Interviewer: The target surface in question is a helix, some neighbouring strands and a short loop on ErpA, an iron-sulfur cluster insertion protein from Xanthomonas campestris pv. campestris. The binder is a nanobody, numbered sequentially along its chain rather than by an antibody scheme.

The target sequence is: MSTLVSLPTAAPAPDYQSIDRPLNFSNAAAAKVRELIQEEGNAELALRVYIQGGGCSGFQYGFEFDENRAEDDLAVATDGVTLLVDPLSLQYLMGAEVDYTESLTGAQFVIRNPNAKTTCGCGSSFSV

The starting nanobody is: EVQLVESGGGLVQPGGSLTLSCAASGFTSRITPMAWYRQAPGKKRELVAGIITSGRTEYMDSVKGRFTISRDNAKNSVYLQMNSLRAEDTAVYYCATIYLEIPRGPIGPSDTLWGQGTLVTVSS

This is the structural model for those sequences.
Amino acid sequence: MSTLVSLPTAAPAPDYQSIDRPLNFSNAAAAKVRELIQEEGNAELALRVYIQGGGCSGFQYGFEFDENRAEDDLAVATDGVTLLVDPLSLQYLMGAEVDYTESLTGAQFVIRNPNAKTTCGCGSSFSV
Amino acid sequence: EVQLVESGGGLVQPGGSLTLSCAASGFTSRITPMAWYRQAPGKKRELVAGIITSGRTEYMDSVKGRFTISRDNAKNSVYLQMNSLRAEDTAVYYCATIYLEIPRGPIGPSDTLWGQGTLVTVSS
């Protein structure tokens, strides 16, 4: 179960459908991140998700471990693991879910983004 | 930095049994699906059985009911129990995993890591 750690001042009238939570961090993703952080040996780490320009569809998702938190970051906690997103990236990630999937052909973190009009076949790029 | 070491191969008579083991070491939180493949002389390497961390399994048709894959996440090990062995099961058996990169930048494809293999010979 994800817990909202903070919610900044509401943005101007949103164009999106009703959004109960600005960003979701699944139990499966949090569990895998906890394992990775434990192996890194730094309990201060959180997972940061961000959007940058580029890629085949114009925008790319990115992840990084970050031990620092900006005052205006949104922080979402699931099972004691923190997901961070900056306010600019959050504009593209409202209502999205950070998940982790595993199949016999691969394992990856995925973003399920209701704001994306197109997604690259690899899932790492999107347009709005 | 992850290493896979197979063991348990050998010579066995038809109808016999063997247990193969694959132990992983290194940064094992990045080990995700694990599988056994085999390659007989002159043939392509083929998936025999696979298991993901949650315990879901898959088997090739010719081994269903005879082979059982299992996983001990605490020991970072995967096992293949092979029963009712047949001559056509003779092959080099390889352990494999999909290696998960630490999240950094755009998400990209993971690499398959292979062990060096263990020979199973089924012969009367």
């Amino acid at each position: 179960m994800s817990t909202l750690v903070s919610l900044p001042t509401a943005a101007p009238a949103p164009d999106y459908q009703s959004i109960d939570r600005p960003l979701n961090f699944s139990n499966a993703a949090a569990a895998k991140v906890r394992e990775l952080i434990q192996e890194e040996g730094n309990a201060e780490l959180a997972l940061r998700v961000y959007i940058q320009g580029g890629g085949c569809s114009g925008f790319q998702y990115g992840f990084e471990f970050d031990e620092n938190r900006a005052e205006d970051d949104l922080a979402v906690a699931t099972d004691g693991v923190t997901l961070l997103v900056d306010p600019l990236s959050l504009q593209y990630l409202m209502g999205a879910e950070v998940d982790y999937t595993e199949s016999l052909t691969g394992a990856q973190f995925v973003i399920r983004n209701p704001n994306a009009k197109t997604t690259c076949g690899c899932g790492s790029s999107f347009s709005v | 930095e992850v290493q896979l070491v197979e063991s348990g191969g050998g010579l066995v008579q038809p109808g016999g049994s063997l247990t193969l083991s694959c132990a992983a070491s290194g940064f094992t939180s990045r080990i995700t699906p694990m599988a056994w493949y085999r390659q007989a002389p002159g043939k392509k390497r083929e998936l025999v059985a696979g298991i993901i961390t949650s315990g879901r399994t898959e088997y090739m048709d010719s081994v269903k009911g005879r082979f059982t894959i299992s996983r001990d996440n605490a020991k970072n090990s995967v096992y293949l129990q092979m029963n009712s062995l047949r001559a056509e099961d003779t092959a080099v058996y390889y352990c494999a995993t999909i290696y998960l990169e630490i999240p950094r930048g755009p998400i990209g494809p993971s690499d398959t890591l292979w062990g060096q293999g263990t020979l199973v010979t089924v012969s009367s």

Designer: All the structures and binding effects here are computed, and none is measured. The starting nanobody, our first baseline, has no reliably predicted position on ErpA.

Interviewer: Does the p.Thr32Val design, mutated in CDR1, hold the target more tightly?

Designer: Seemingly not; its predicted grip stays similar. Valine replaces a hydroxyl with a methyl, but the nanobody still has no settled placement, so there are no contacts to interpret.

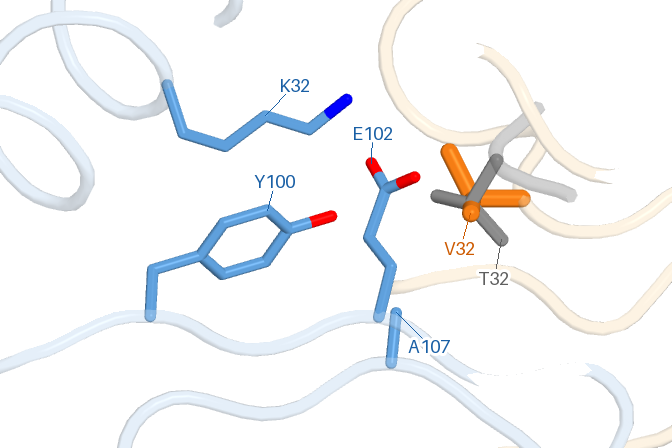
The p.Thr32Val site, with the old side chain gray, the new one orange, and target Lys32, Tyr100, Glu102 and Ala107 blue. The close-ups each come from a single predicted structure, whose polar contacts are dashed; the text goes by what most predictions agree on, which may be fewer bonds.

Interviewer: Would p.Thr32Gln/p.Gly50Met be preferred over the baseline?

Designer: No; neither is predicted to bind better. A longer polar side chain in CDR1 and added hydrophobic bulk in CDR2 leave the placement uncertain. The baseline stays.

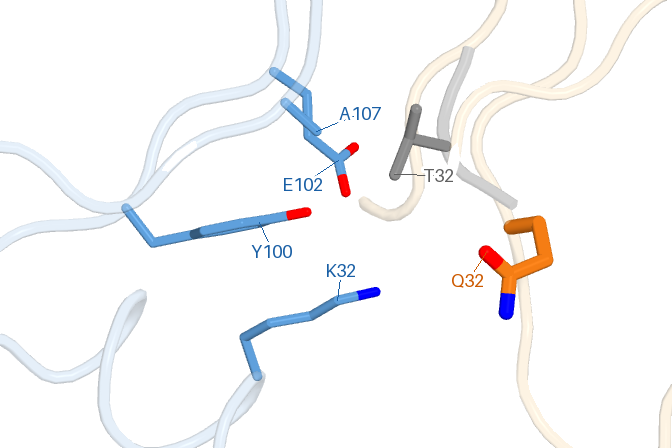
The p.Thr32Gln site with target Lys32, Tyr100, Glu102 and Ala107.

Interviewer: Is p.Ile107Leu, in CDR3, a favourable change?

Designer: Neutral in the predictions, neither favourable nor harmful. Moving the branch point of this hydrophobic side chain produces no convincing arrangement on the target, and isoleucine remains.

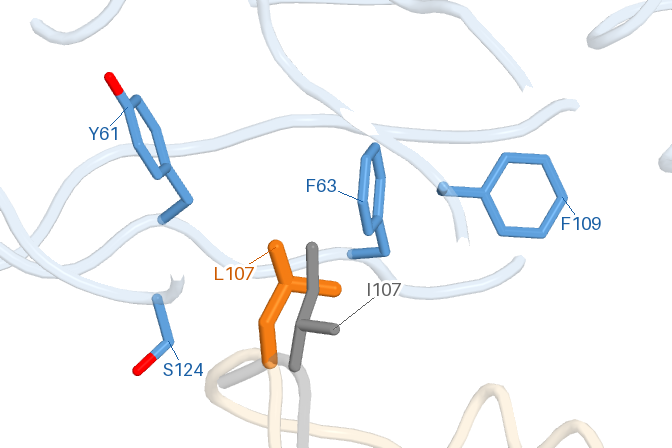
The p.Ile107Leu site with target Tyr61, Phe63, Phe109 and Ser124.

Interviewer: What verdict would you give p.Ile31Val/p.Pro106Lys?

Designer: Favourable; predicted binding goes up greatly, and a defined complex appears. In CDR3, Lys106 forms a salt bridge with target Glu64, while CDR1's Val31 only grazes target Lys32. On either side of the lysine, binder Gly105 and Ile107 make backbone-to-backbone hydrogen bonds with target Phe65 and Phe63, respectively. Replacing proline may both supply a complementary charge and free the loop to pair with that strand, though neither mutation is tested alone. This becomes the baseline.

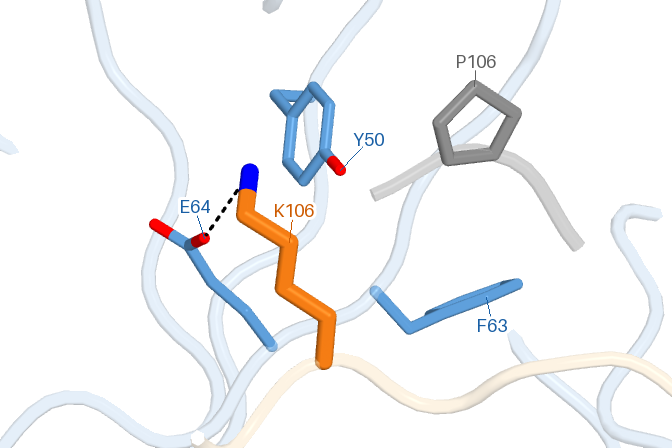
The p.Pro106Lys site with target Tyr50, Phe63 and Glu64, the old binder laid onto the new pose.

Interviewer: Does p.Lys106Val/p.Ile107Glu make the binder stickier?

Designer: No, slightly less sticky in the model. Binder residue 106 trades its salt bridge for packing against target Gln60. Binder Ile107 lies against target Phe63 and Phe109; glutamate loses that packing and the Phe63 backbone bond, and instead hydrogen-bonds to the backbone of Phe109. CDR1 contacts also shift, and binder Ile102 leaves target Leu36. The new contacts may partly offset the losses, but the baseline stands.

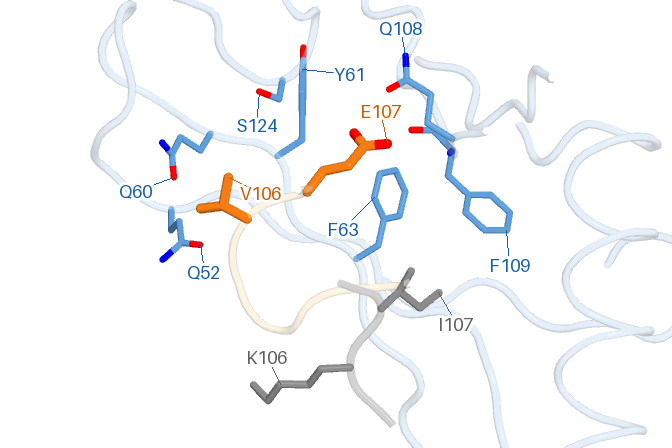
The p.Lys106Val/p.Ile107Glu sites with target Gln60, Phe63, Phe109 and nearby residues, the old binder laid onto the new pose.

Interviewer: How does p.Phe27His look for binding?

Designer: Unremarkable, with predicted binding essentially unchanged. Either ring at this CDR1 position rests against Glu39 on the target helix, suggesting that the contact tolerates a more polar ring. Phenylalanine stays.

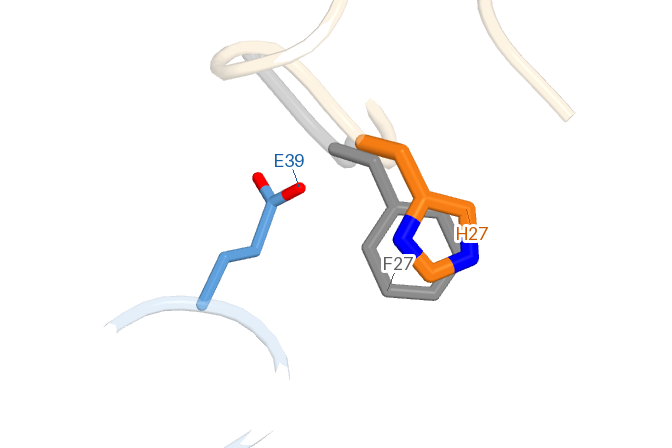
The p.Phe27His site with target Glu39.

Interviewer: Does the p.Val31Asp/p.Ile102Met design hold on more tightly?

Designer: Seemingly not; its predicted grip loosens sharply, and it can no longer be placed with confidence. In the baseline, binder Val31 just brushes target Lys32, and Ile102 in CDR3 nestles against target Leu36 and Phe65. Aspartate adds negative charge near a largely acidic surface, while flexible methionine may fit the hydrophobic patch less well. Either could be responsible, and neither is kept.

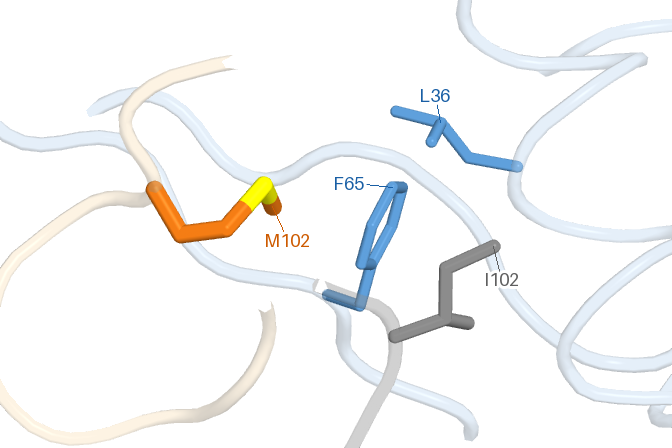
The p.Ile102Met site with target Leu36 and Phe65, the old binder laid onto the new pose.

Interviewer: Would p.Ile52Ser/p.Ile102Phe be preferred over the baseline?

Designer: No, the baseline is predicted to bind far better, and the defined complex disappears again. Ile52 in CDR2 lies against target Glu102, Ser103 and Leu104, which small, polar serine would probably cover poorly. Phenylalanine may be too bulky beside target Leu36 and Phe65. Both designs that replace binder Ile102 lose their placement, but each carries another mutation, so the blame is uncertain.

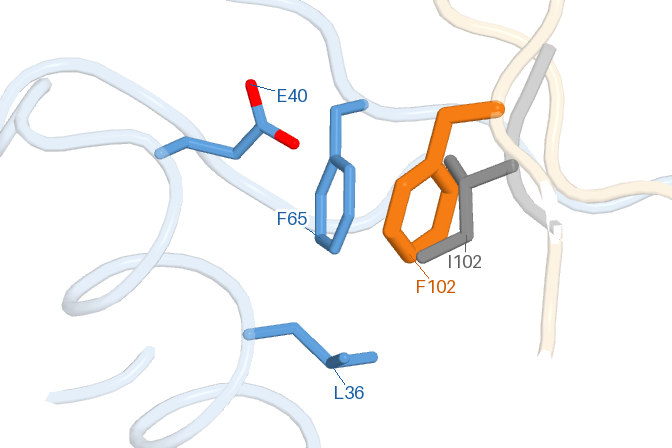
The p.Ile102Phe site with target Leu36, Glu40 and Phe65.

Interviewer: Could you say whether p.Gly105Lys is a favourable change?

Designer: Probably unfavourable, by the predictions. This CDR3 residue keeps its backbone bond to target Phe65 and adds packing there. Binder Ile98 also reaches target Ala107, and binder Lys106 hydrogen-bonds to target Tyr50. Those gains don't explain a decline; perhaps the loop needs a backbone shape that comes more easily to glycine. Glycine remains.

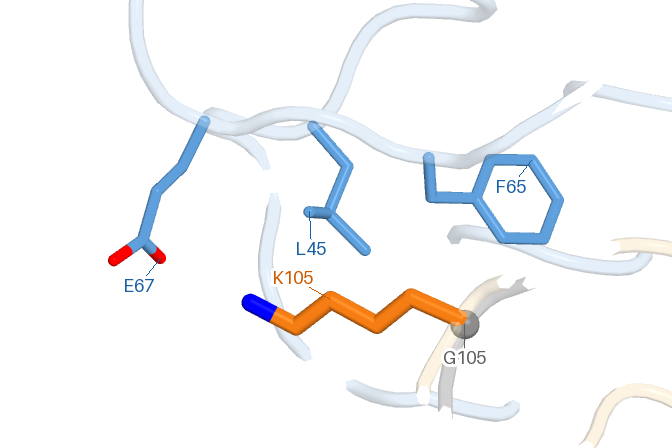
The p.Gly105Lys site with target Leu45, Phe65 and Glu67.

Interviewer: What is your verdict on p.Pro33Thr?

Designer: Favourable; computed binding goes up. The CDR1 proline rests against target Glu102, Ser103 and Leu104. Threonine keeps the Leu104 contact and hydrogen-bonds to the backbone of Ser103. Unlike proline, it can donate hydrogen bonds, which plausibly suits this stretch of target backbone. The gain comes despite binder Ile52 losing its packing against target Leu104, and binder Thr53 its packing against target Glu102. Thr33 joins the baseline.

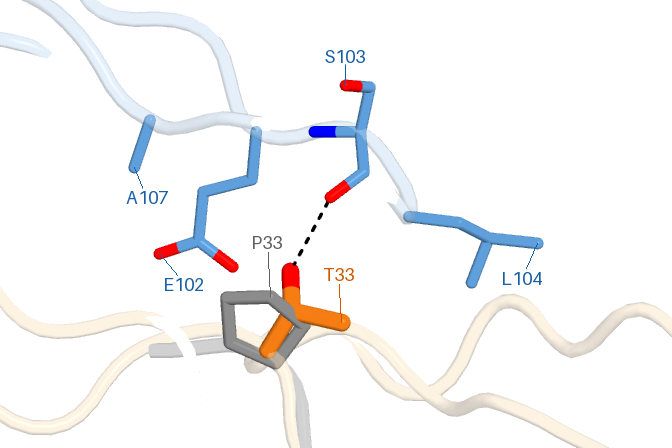
The p.Pro33Thr site with target Glu102, Ser103, Leu104 and Ala107.

Interviewer: Does p.Leu100His make the binder stickier?

Designer: No, it is predicted to be less sticky. Leucine, in CDR3, sits against target Ala107. Histidine keeps that contact and adds packing and a hydrogen bond with target Tyr100. Binder Thr33 gains hydrogen bonds to target Glu102, and binder Lys106, which merely rests against target Glu64 in this baseline, recovers its salt bridge. The cost of partly burying a polar ring may outweigh all this, so leucine stays.

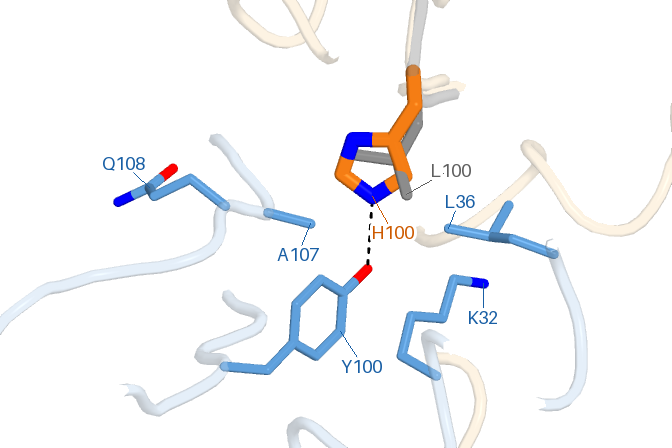
The p.Leu100His site with target Lys32, Leu36, Tyr100, Ala107 and Gln108.

Interviewer: How does p.Ser29Ala/p.Thr112Glu look?

Designer: Unremarkable, with modelled binding about the same. In CDR1, alanine loses serine's side-chain hydrogen bond to target Glu39. It keeps the backbone bonds to target Lys32 and Glu39 and the packing against Glu35, Leu36 and Glu39, so the hydroxyl seems dispensable. Residue 112 in CDR3 makes no lasting target contact in either form. Binder Lys106 gains the salt bridge to target Glu64, but the baseline is unchanged.

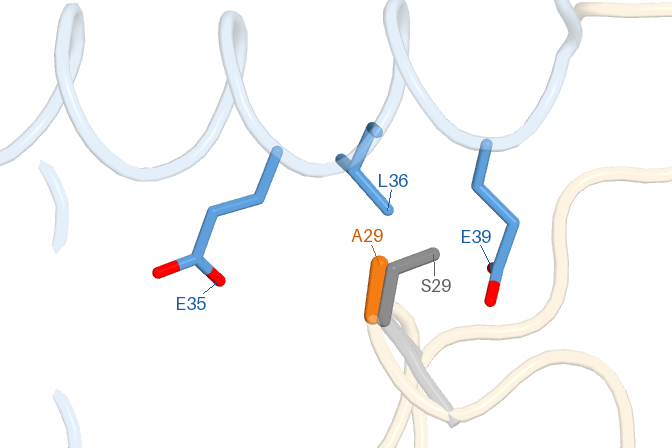
The p.Ser29Ala site with target Glu35, Leu36 and Glu39.

Interviewer: Does the p.Thr32Arg design grip more tightly?

Designer: Seemingly not; its predicted grip loosens. Binder Thr32 fits against target Glu102 and Ala107. Arginine forms salt bridges with target Glu35 and Glu102, but leaves Ala107 and brings its positive charge close to target Lys32. Although binder Arg30 gains contacts with target Glu39, binder Phe27, Thr28 and Ser29 lose contacts with the helix. Repulsion and bulk may be displacing CDR1, and threonine is retained.

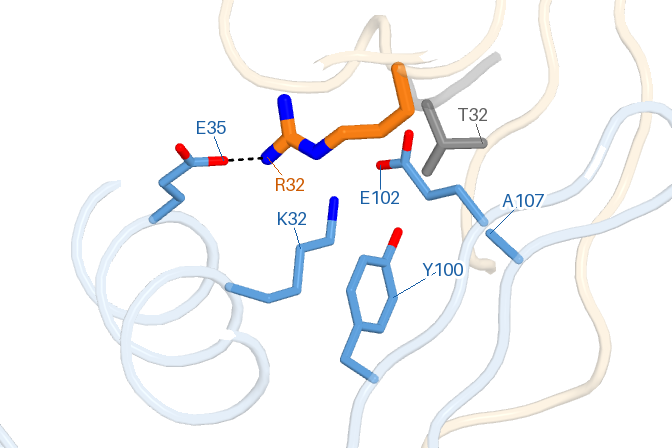
The p.Thr32Arg site with target Lys32, Glu35, Tyr100, Glu102 and Ala107.

Interviewer: Would p.Ser29Ala/p.Asp111Glu be preferred over the baseline?

Designer: Yes, it is predicted to bind better, and both mutations are carried forward. Binder Ala29 again keeps its backbone bonds and packing on the helix, while residue 111 in CDR3 has no persistent target contact before or after. Binder Ile98 gains packing against target Ala107, and binder Lys106 forms the salt bridge to target Glu64. The earlier alanine design also has that bridge yet is neutral, so the longer acid may help indirectly by adjusting CDR3. It is never tested alone, however.

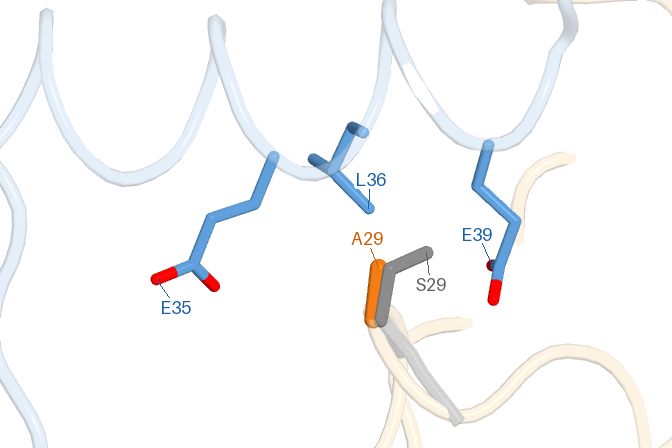
The p.Ser29Ala site with target Glu35, Leu36 and Glu39.

Interviewer: Is p.Arg56Tyr/p.Leu100Trp a favourable change?

Designer: No, strongly unfavourable in the predictions. Arg56 in CDR2 skims target Glu102 and Ser103, whereas tyrosine makes no consistent contact. Tryptophan reaches beyond target Ala107 to Lys32, Leu36, Tyr100 and Phe109. Among other shifts, binder Ile98 loses target Ala107, and binder Ile52 moves from target Glu102 to Leu104. The large ring may wedge the interface out of position, and losing arginine's charge could also matter. Neither is kept.

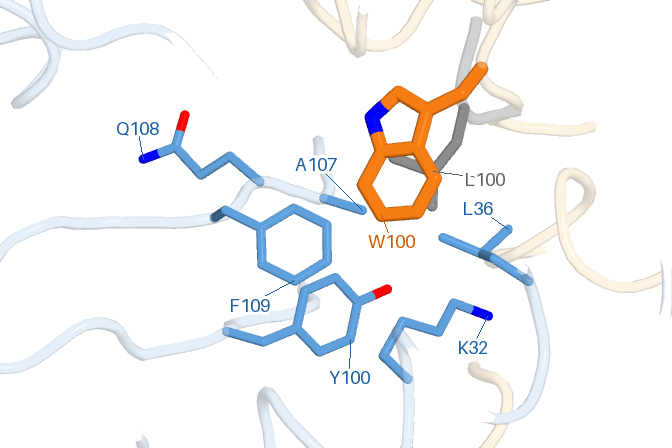
The p.Leu100Trp site with target Lys32, Leu36, Tyr100, Ala107, Gln108 and Phe109.

Interviewer: What verdict does p.Thr53Ser get?

Designer: Neutral; predicted binding is flat. Both residues at this CDR2 position hydrogen-bond to target Glu102 through backbone and side chain, so threonine's methyl appears to add little. The baseline keeps threonine.

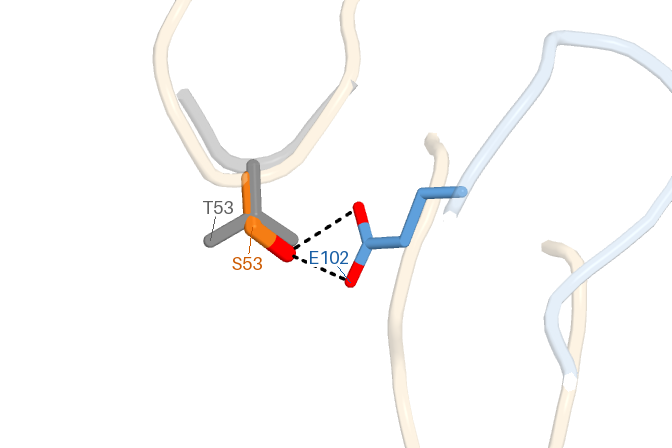
The p.Thr53Ser site with target Glu102.

Interviewer: Does p.Arg56Tyr/p.Gly105Val make the binder stickier?

Designer: No, less sticky in the model. Binder Tyr56 now leans on target Leu104, and binder Val105 adds packing against target Phe65 while keeping the backbone bond. However, binder Lys106 loses its salt bridge, and binder Ile52 and Ile98 lose target Glu102 and Ala107, respectively. As with lysine, a side chain at binder position 105 may strain the loop, though the tyrosine's share can't be separated. The baseline stays.

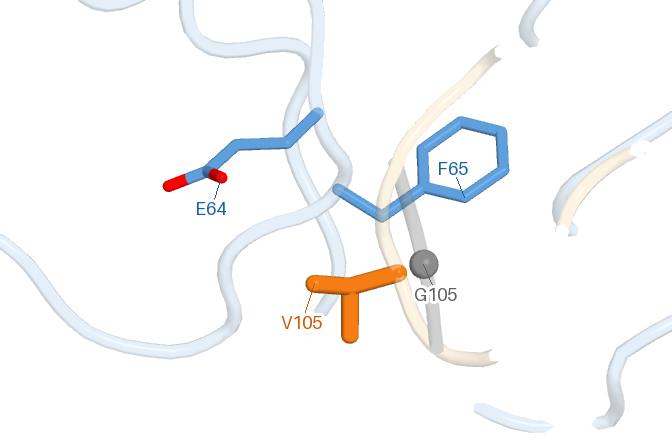
The p.Gly105Val site with target Glu64 and Phe65.

Interviewer: Which design is best overall?

Designer: The one carrying p.Ser29Ala/p.Ile31Val/p.Pro33Thr/p.Pro106Lys/p.Asp111Glu. It is predicted to bind far better than the start, with moderate confidence in its interface.

Its sequence is: EVQLVESGGGLVQPGGSLTLSCAASGFTARVTTMAWYRQAPGKKRELVAGIITSGRTEYMDSVKGRFTISRDNAKNSVYLQMNSLRAEDTAVYYCATIYLEIPRGKIGPSETLWGQGTLVTVSS

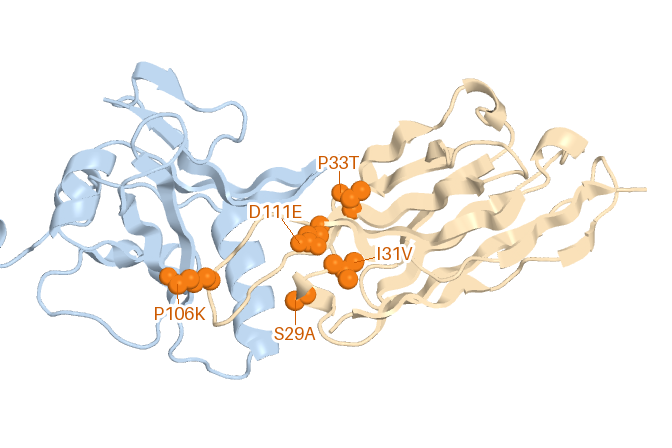
The whole final complex, with the target pale blue, the binder pale orange, and side chains that differ from the start as orange spheres.

Interviewer: What does this target want from a binder?

Designer: The predictions favour a CDR3 that pairs its backbone with target Phe63 and Phe65. That stretch of the binder does best with glycine at 105, lysine at 106 facing target Glu64, and a hydrophobic residue at 107 against target Phe63 and Phe109. Medium-sized aliphatic side chains suit the binder positions nearby, with Ile102 on target Leu36 and Phe65, and Ile98 and Leu100 on target Ala107.

Along the target helix, they favour a small residue at binder position 29 and accept either ring tried at 27, while binder Arg30 pairs with target Glu40. Around target Glu102 to Leu104, the binder is served by threonine at 33, isoleucine at 52 and a small hydroxyl side chain at 53. Binder Val31 and Glu111 belong to the best design, though their individual roles are unresolved.

The predictions argue against arginine at binder position 32 and histidine at 100. Less certainly, they also argue against tryptophan at 100, proline at 106, and replacing Ile102 or Gly105. Several designs gain contacts yet lose predicted binding, so this surface seems to reward side chains that fit without disturbing their neighbours.